Reading a predicted binder interface on the phage regulator AlpA, one candidate at a time

Target, AlpA from Terrabacteria group (possibly one domain of the protein): MTAAQVPSSGQLLYTINDVTALTRISRSTIYEHIAAGRLKVVRIGRAVRITRGELERWISDLEERGGDDIA
Starting binder, a 78-residue minibinder: MSKKERLRRMLRRFPPLRRVLRELLKKGLSEKEIRKEAKKQLNISWAILAEEEDEEDYEDITEEDVDFVLREIRKELQ

Predicted complex (target, then binder):
């Protein structure tokens, strides 16, 4: 996946803050997607992370739904 | 602060968690399925809260914690 939204040079794990910075989507909105199961997270000890692959899948899904009214 | 108080704070700070749990309770699922999904959701939110607060006392979610949280959510539905 080479979507423009994930240009990092090899970063494999992202914090929620990383995702907000990369996408300009609020933490609250990202958390809603996590809670709804639309964006999967992994736990590494106490850390909550989003894998690069899942982030790319999620961004691609958002692109396909781009104008789909708020759903 | 007791664990119950921390769980209440988690519910207040993460409105999407409360919404997901409310919808979960409305689906007509078995109690076993509800508890399993609730525990999964709680573990995610609890980990996020623990990392944000940098607290080492955030132990894993137990079945008793799930019972407590579900009772709190059910009160909201009345």
């Amino acid at each position: 996946m080479t979507a423009a939204q994930v240009p990092s040079s090899g970063q494999l794990l992202y914090t929620i803050n990383d995702v907000t910075a990369l996408t300009r989507i609020s933490r609250s909105t990202i958390y809603e997607h996590i809670a709804a199961g639309r964006l999967k997270v992994v736990r590494i000890g106490r850390a909550v992370r989003i894998t690069r692959g899942e982030l790319e899948r999620w961004i691609s899904d958002l692109e396909e739904r781009g104008g789909d009214d708020i759903a | 602060m007791s664990k119950k108080e921390r769980l209440r704070r988690m519910l207040r700070r993460f409105p999407p968690l409360r919404r997901v749990l409310r919808e979960l309770l409305k689906k007509g699922l078995s109690e076993k399925e509800i508890r399993k999904e609730a525990k999964k959701q709680l573990n995610i939110s609890w980990a996020i809260l623990a990392e944000e607060e940098d607290e080492e006392d955030y132990e894993d979610i137990t079945e008793e914690d799930v019972d407590f949280v579900l009772r709190e959510i059910r009160k909201e539905l009345q």

The site on the target combines one greasy patch with a good deal of positive charge. Helical residues Ile16, Arg27, Tyr31, Glu32, Ile34, Ala35 and Ala36 form one part, strand residues Arg43, Val48 and Arg49 another, and loop residues Gly37, Val41 and Arg46 fill in between. In the starting model, the binder's Phe14 and Pro16 lie against the target's Tyr31, with Pro16 also meeting Glu32. Binder Arg19 pairs with Glu32, and Val20 covers Ala35. On the binder's third helix, Ile44 sits on Val41, Ser45 hydrogen-bonds to Tyr31, and Ile48 reaches Ile16, Tyr31 and Val48. Binder Glu51, Glu52 and Asp60 form salt bridges with Arg49, Arg27 and Arg43. Every structure and every outcome here is a computer prediction; nothing has been measured in an assay.

Each candidate below is built on the baseline, meaning the best design so far, and replaces it only if it is predicted to be better.

1. This candidate carries Glu51→Asp, Glu55→Asp and Glu56→Asp. Predicted affinity stays level, so the baseline is kept. The shorter Asp51 still pairs with the target's Arg49, and it also touches the target's Ala47 and hydrogen-bonds to the backbone of Val48. In the loop, where Glu55 and Glu56 had no lasting contact, Asp55 hydrogen-bonds to Arg46 through its own backbone and Asp56 forms a salt bridge with Arg46. Binder Ile44, however, loses Val41. The new polar contacts may simply be offset by that lost greasy one.

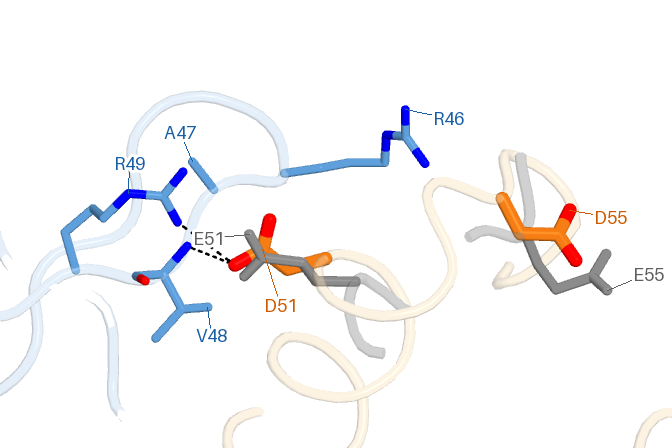
Close-up of Glu51→Asp and Glu55→Asp near target residues Arg46, Ala47, Val48 and Arg49, with the old side chains gray, the new ones orange and the target blue. Throughout, dashed lines are the polar contacts of just the one model drawn; some don't hold up in repeat predictions, and the text doesn't count them.

2. Here the replacements are Phe14→Tyr, Ile44→Tyr and Ala47→Tyr. The set is predicted to bind worse, and the baseline stands. Before the change, Phe14 covers the target's Tyr31, Ile44 covers Val41, and the small Ala47 only grazes Arg43, Arg46 and Val48. The model no longer settles on a reliable placement, so the new contacts can't be read. Two large rings arriving on the third helix may be more bulk than this closely fitted face can take, though the three changes aren't separated.

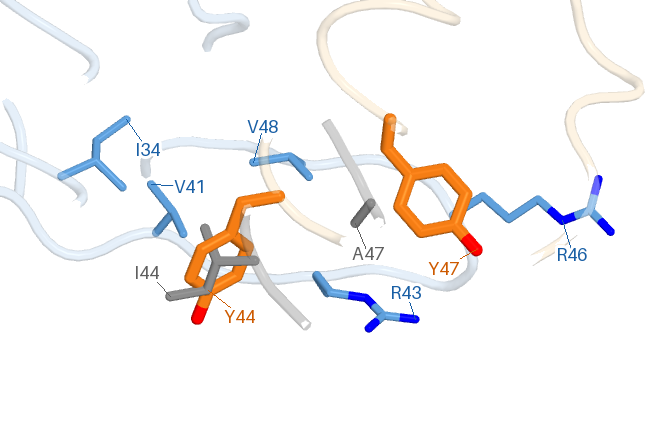
Close-up of Ile44→Tyr and Ala47→Tyr near target residues Ile34, Val41, Arg43, Arg46 and Val48.

3. Next come Phe14→Met, Glu56→Phe and Asp60→Glu. No predicted change results, and the baseline remains. Met14 still lies against the target's Tyr31, as Phe14 does. Phe56 finds nothing lasting to touch, just like the Glu before it. Glu60 loses the salt bridge that Asp60 makes with Arg43, even though the charge is the same. Since the ranking holds, that one salt bridge may contribute little by itself in this model.

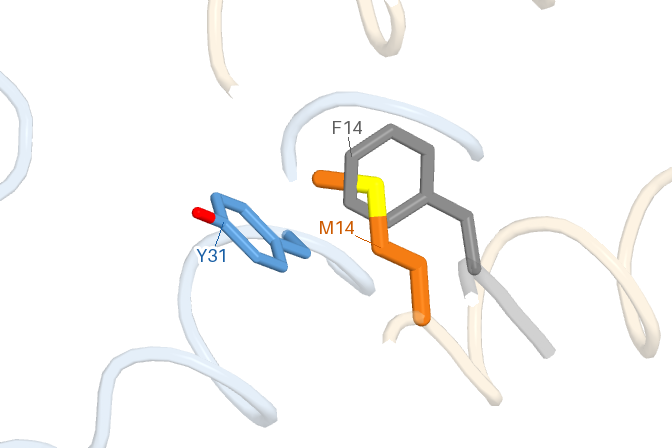
Close-up of Phe14→Met beside target residue Tyr31.

4. This one combines Ile48→Ser, Glu51→Pro and Glu52→Gln. It is computed to be unfavorable, so the baseline does not move. All three positions do visible work beforehand: Ile48 fills the space among the target's Ile16, Tyr31 and Val48, while Glu51 and Glu52 pair with Arg49 and Arg27. The modelled complex becomes too uncertain to interpret. A likely reason is that the set removes a greasy side chain and two negative charges at once, which leaves no way to rank the three losses.

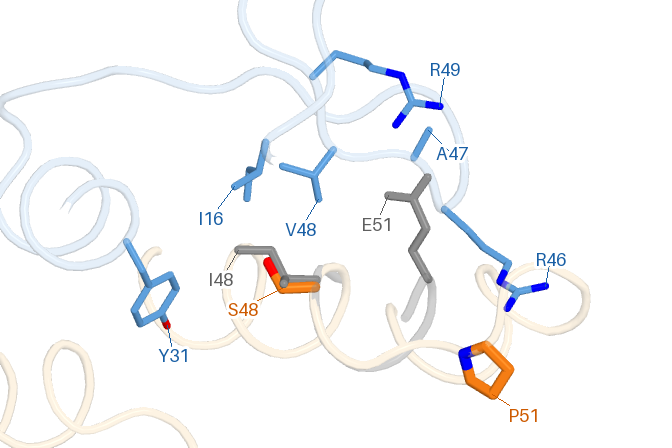
Close-up of Ile48→Ser and Glu51→Pro, with the candidate laid onto the earlier design's pose, near target residues Ile16, Tyr31, Arg46, Ala47, Val48 and Arg49.

5. Two neighbors on the third helix change together: Ile44→Trp and Ser45→Met. Predicted affinity falls, and the baseline is retained. Ile44 had been resting on the target's Val41, and Ser45 had been hydrogen-bonding to Tyr31. Neither new side chain has a placement worth trusting. Met45 cannot replace the hydrogen bond made by the serine side chain, which may be part of the problem, but the much larger Trp44 could be just as responsible.

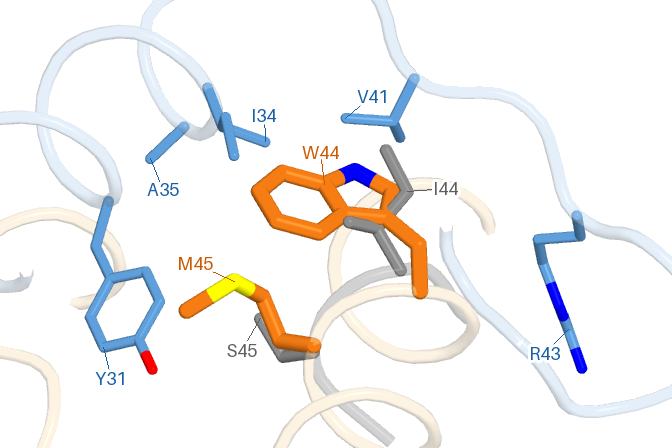
Close-up of Ile44→Trp and Ser45→Met near target residues Tyr31, Ile34, Ala35, Val41 and Arg43.

6. The pair here is Phe14→Gln and Ile44→Ala. A predicted loss follows, with the baseline unchanged. Phe14 starts out against the target's Tyr31 and Ile44 against Val41, so both edits fall on greasy contacts. The predicted pose is not dependable enough to show what takes their place. Gln is polar and Ala is small, so the simplest inference is that the candidate gives up too much nonpolar surface.

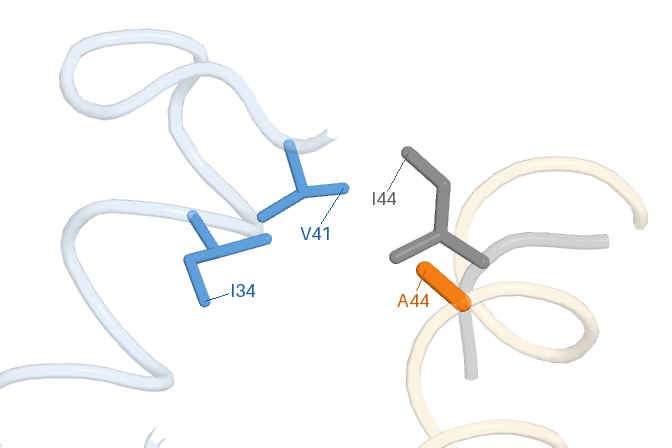
Close-up of Ile44→Ala near target residues Ile34 and Val41.

7. Pro16→Ala, Lys39→Leu and Glu52→Asp go in together. The prediction comes out even, and the baseline carries on. Ala16 keeps the target's Glu32 but drops Tyr31, which Pro16 had also touched. Residue 39 has no lasting target contact as either Lys or Leu. Asp52 holds the salt bridge to Arg27 that Glu52 made. Keeping the negative charge at 52 probably helps this set stay level.

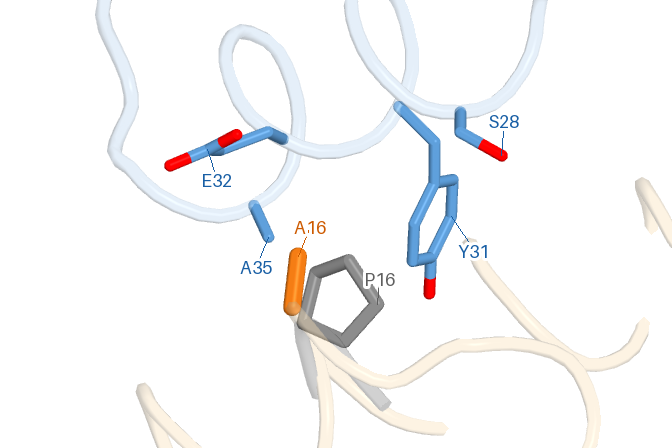
Close-up of Pro16→Ala near target residues Ser28, Tyr31, Glu32 and Ala35.

8. Now Pro16→Tyr, Ala47→Glu and Glu51→Gln are tried. This candidate is predicted to bind worse than the baseline, which stays in place. Pro16 had nestled against the target's Tyr31 and Glu32, Ala47 had made only light contact with Arg43, Arg46 and Val48, and Glu51 had paired with Arg49. The new arrangement is not predicted with confidence. Gln51 is uncharged and cannot form that salt bridge, a plausible cost, although the bulky Tyr16 is an equally good suspect.

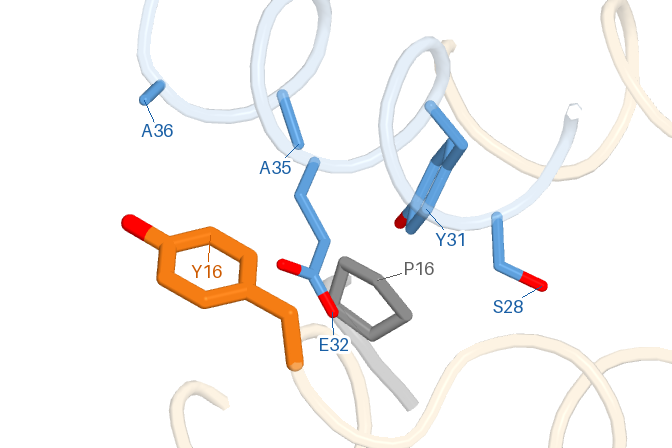
Close-up of Pro16→Tyr near target residues Ser28, Tyr31, Glu32, Ala35 and Ala36.

9. The replacements are Pro16→Arg and Glu55→Asp. Together they are computed to be unfavorable, and the baseline is untouched. Pro16 contacts the target's Tyr31 and Glu32, while Glu55 has no lasting partner. On charge alone, an arginine near Glu32 might look attractive, yet the model gives no dependable pose. Perhaps a long charged side chain is too large for a spot that holds a compact proline.

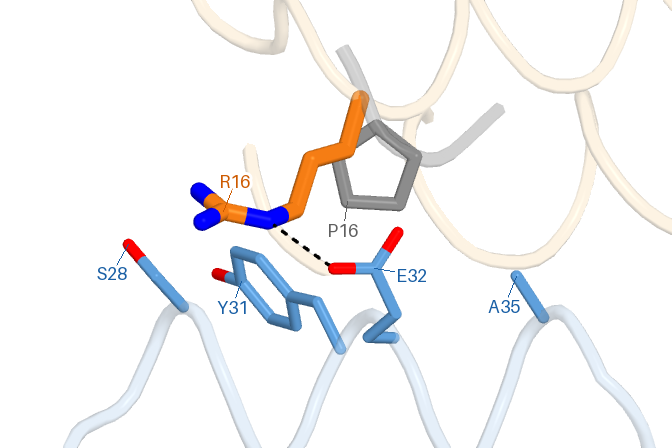
Close-up of Pro16→Arg near target residues Ser28, Tyr31, Glu32 and Ala35.

10. This set is Pro16→Asn, Ile44→Phe and Ser45→Leu. Predicted affinity drops, so the baseline persists. The earlier side chains had met Tyr31 and Glu32 (Pro16), Val41 (Ile44) and Tyr31 again through a hydrogen bond (Ser45), all on the target. What the new ones do is unclear, because the interface is not confidently placed. Leu45 has no polar group to keep the bond to Tyr31, which may matter, but the candidate cannot show how much.

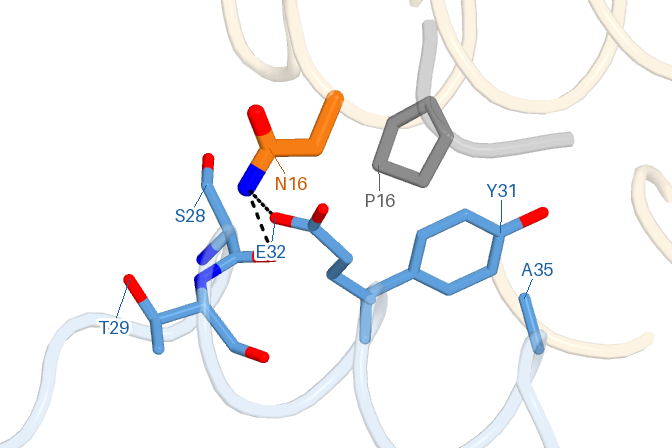
Close-up of Pro16→Asn near target residues Ser28, Thr29, Tyr31, Glu32 and Ala35.

11. Phe14→Tyr returns, this time with Gln41→Lys and Tyr58→Trp. The trio is predicted to bind better and becomes the new baseline. Tyr14 covers the target's Tyr31 as Phe14 did. Lys41 makes only light contact with Ala35, Ala36 and Gly37, giving up the hydrogen bond from Gln41's side chain to the backbone of Ala35. The clearest new contact belongs to Trp58, which lies over Arg43 and Arg46 where Tyr58 had no lasting contact. A broad aromatic surface suits arginine side chains, so Trp58 is a reasonable, though unisolated, source of the gain.

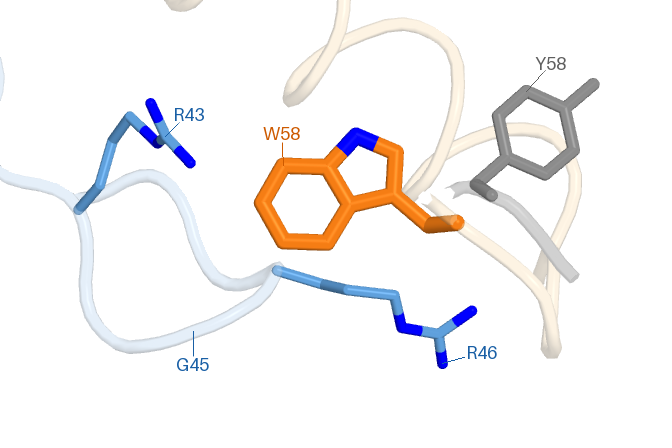
Close-up of Tyr58→Trp near target residues Arg43, Gly45 and Arg46.

12. From the new baseline, this candidate takes Tyr14→Ile, Leu17→Tyr and Lys41→Thr. It shows a predicted loss, and the baseline holds. Ile14 still meets the target's Tyr31, and Tyr17 covers Tyr31 and Ala35 more fully than Leu17, which only brushed Tyr31. Thr41 reaches nothing lasting. Nearby, binder Glu52 gains a hydrogen bond to Tyr31 while Ser45 loses both its hydrogen bond and its packing there. Contacts around Tyr31 appear to be traded rather than added, which may explain the lack of benefit.

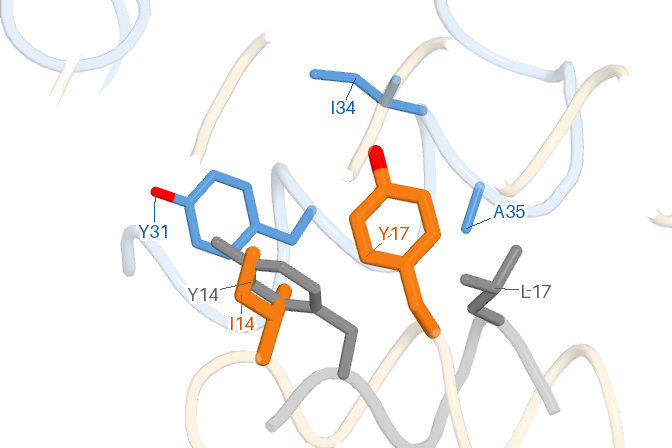
Close-up of Leu17→Tyr and Tyr14→Ile near target residues Tyr31, Ile34 and Ala35.

13. Tyr14→Trp and Glu51→Thr are paired here. The result is a large predicted loss, leaving the baseline as it is. Tyr14 had covered the target's Tyr31; Glu51 had paired with Arg49 and hydrogen-bonded through its side chain to the backbone of Val48. The candidate's pose cannot be trusted in detail. Thr51 has no charge to offer Arg49, a likely contributor, while the effect of the larger Trp14 remains unseparated.

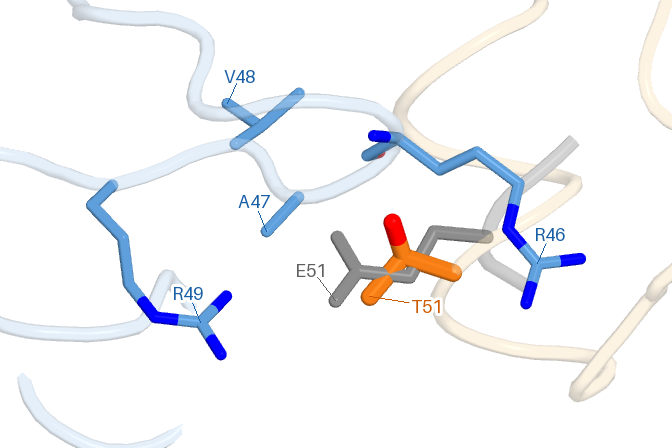
Close-up of Glu51→Thr near target residues Arg46, Ala47, Val48 and Arg49.

14. Two nonpolar replacements come next, Tyr14→Val and Val20→Ile. The candidate is predicted to bind worse, so the baseline survives. On paper little moves: Val14 still touches the target's Tyr31, and Ile20 still covers Ala35 as Val20 did. Listed contacts therefore don't account for the drop. One possibility is that the small Val14 covers Tyr31 less well than an aromatic ring.

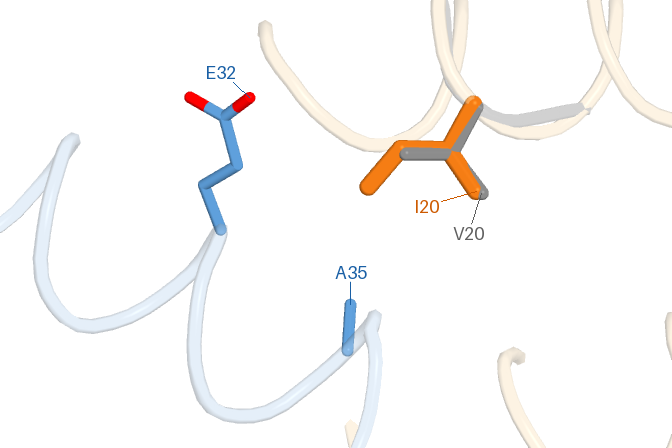
Close-up of Val20→Ile, with the old binder laid onto the new pose, near target residues Glu32 and Ala35.

15. This candidate brings Tyr14→Ile, Asn43→Gln and Glu56→Asp. Predicted affinity falls again relative to the baseline, which is kept. Ile14 remains against the target's Tyr31, Gln43 grazes Arg43 just as Asn43 did, and Asp56 turns a light touch on Arg46 into a salt bridge. Ser45 loses its contacts with Tyr31, while Glu52 gains a hydrogen bond to it. The extra salt bridge evidently isn't enough; losing the aromatic ring at 14 may outweigh it.

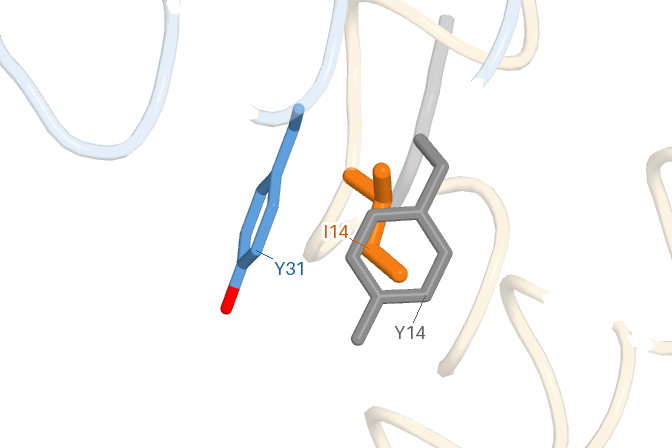
Close-up of Tyr14→Ile beside target residue Tyr31.

16. Leu24→Ile and Trp46→Phe are the next replacements. They are computed to be favorable, and the candidate takes over as the baseline. Neither position has a lasting target contact before or after, so the interface offers no explanation. Both swaps keep a nonpolar side chain, and an indirect effect on the binder's own packing is possible, but the contacts cannot confirm it.

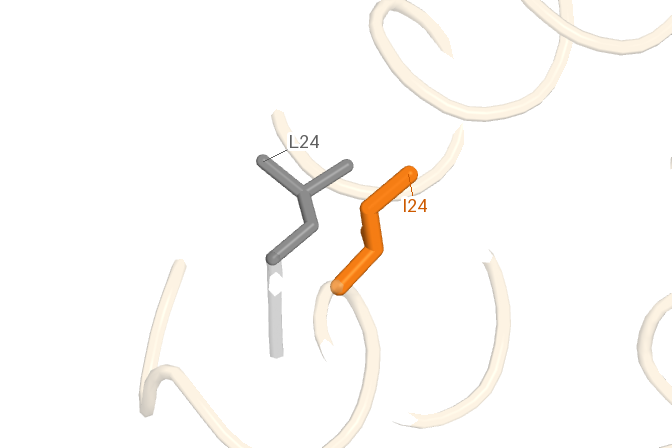
Close-up of Leu24→Ile, where no target residue is close enough to be drawn.

17. Charge changes dominate this set: Ser45→Glu, Trp58→Glu and Asp60→Lys. The predicted loss is large, and the baseline is not replaced. Ser45 had both packed against the target's Tyr31 and hydrogen-bonded to it, Trp58 had covered Arg46, and Asp60 had paired with Arg43. No reliable pose emerges. Lys60 would put positive charge near Arg43, so repulsion is a fair inference, alongside the loss of Trp58 and Ser45.

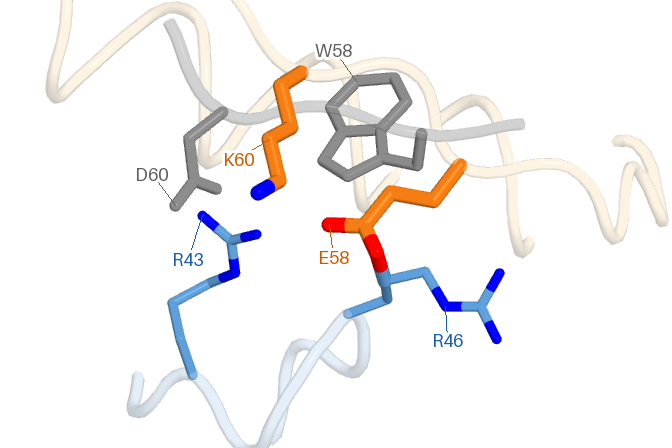
Close-up of Trp58→Glu and Asp60→Lys near target residues Arg43 and Arg46.

18. Pro16→Ala comes back, now with Leu49→Phe and Glu59→Thr. Predicted affinity rises, and this candidate becomes the baseline. Ala16 keeps both of Pro16's contacts, the target's Tyr31 and Glu32. Positions 49 and 59 have no lasting target contact either way. Elsewhere, binder Ile48 adds Ile34, and Trp58 gains a hydrogen bond from its backbone to Arg46. Against that, Glu51 loses its bond to the backbone of Val48, and Glu55 its backbone bond to Arg46. With gains and losses this mixed, the contacts don't clearly explain the improvement.

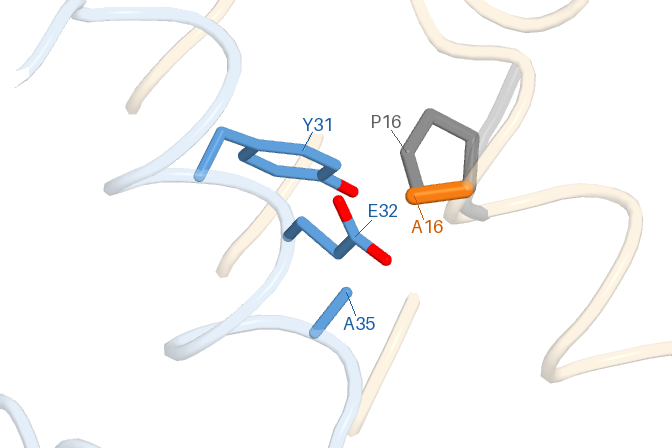
Close-up of Pro16→Ala near target residues Tyr31, Glu32 and Ala35.

That last candidate is the overall best, and it is predicted to bind far better than the starting design.

Final binder: MSKKERLRRMLRRYPALRRVLREILKKGLSEKEIRKEAKKKLNISFAIFAEEEDEEDWTDITEEDVDFVLREIRKELQ

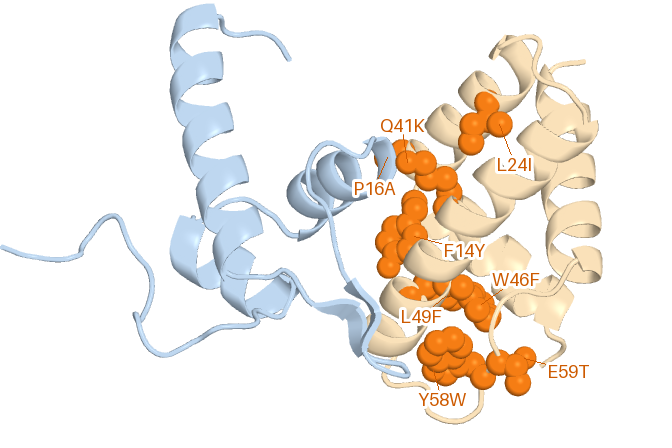
The whole final complex, with the target pale blue, the binder pale orange and the side chains that differ from the start shown as orange spheres.

So what does this target want from a binder? The predictions favor a greasy center ringed by negative charge. Tyr31 of the target is the hub. At binder position 14 it favors an aromatic side chain: Tyr sits in the final design, Phe served before it, and Met held level once, while every set with Ile, Val, Gln or Trp there fell. Position 16 favors something compact and nonpolar, Pro or Ala; sets with Tyr, Arg or Asn did worse. Ser45, small and able to hydrogen-bond to Tyr31, looks worth keeping, since sets with Met, Leu or Glu all lost ground.

Ile44 on Val41 and Ile48 among Ile16, Tyr31, Ile34 and Val48 supply the medium-sized greasy contacts. Larger or smaller side chains at 44, and Ser at 48, appear only in losing sets. Ala47 is best left small on the same evidence.

The target's arginines favor acids at 51 and 52, where Asp kept the salt bridges and uncharged replacements came with losses. Trp58 over Arg46 looks useful. Asp60 pairs with Arg43, but the level result with Glu60 suggests this contact is not essential; a lysine there is best avoided. Binder Arg19 opposite Glu32 was never varied, so its importance is untested.

Most of these lessons come from edits made together, so they are leanings rather than isolated effects. Two of the predicted gains also include changes at positions that never touch the target, a reminder that the contact list is not the whole story.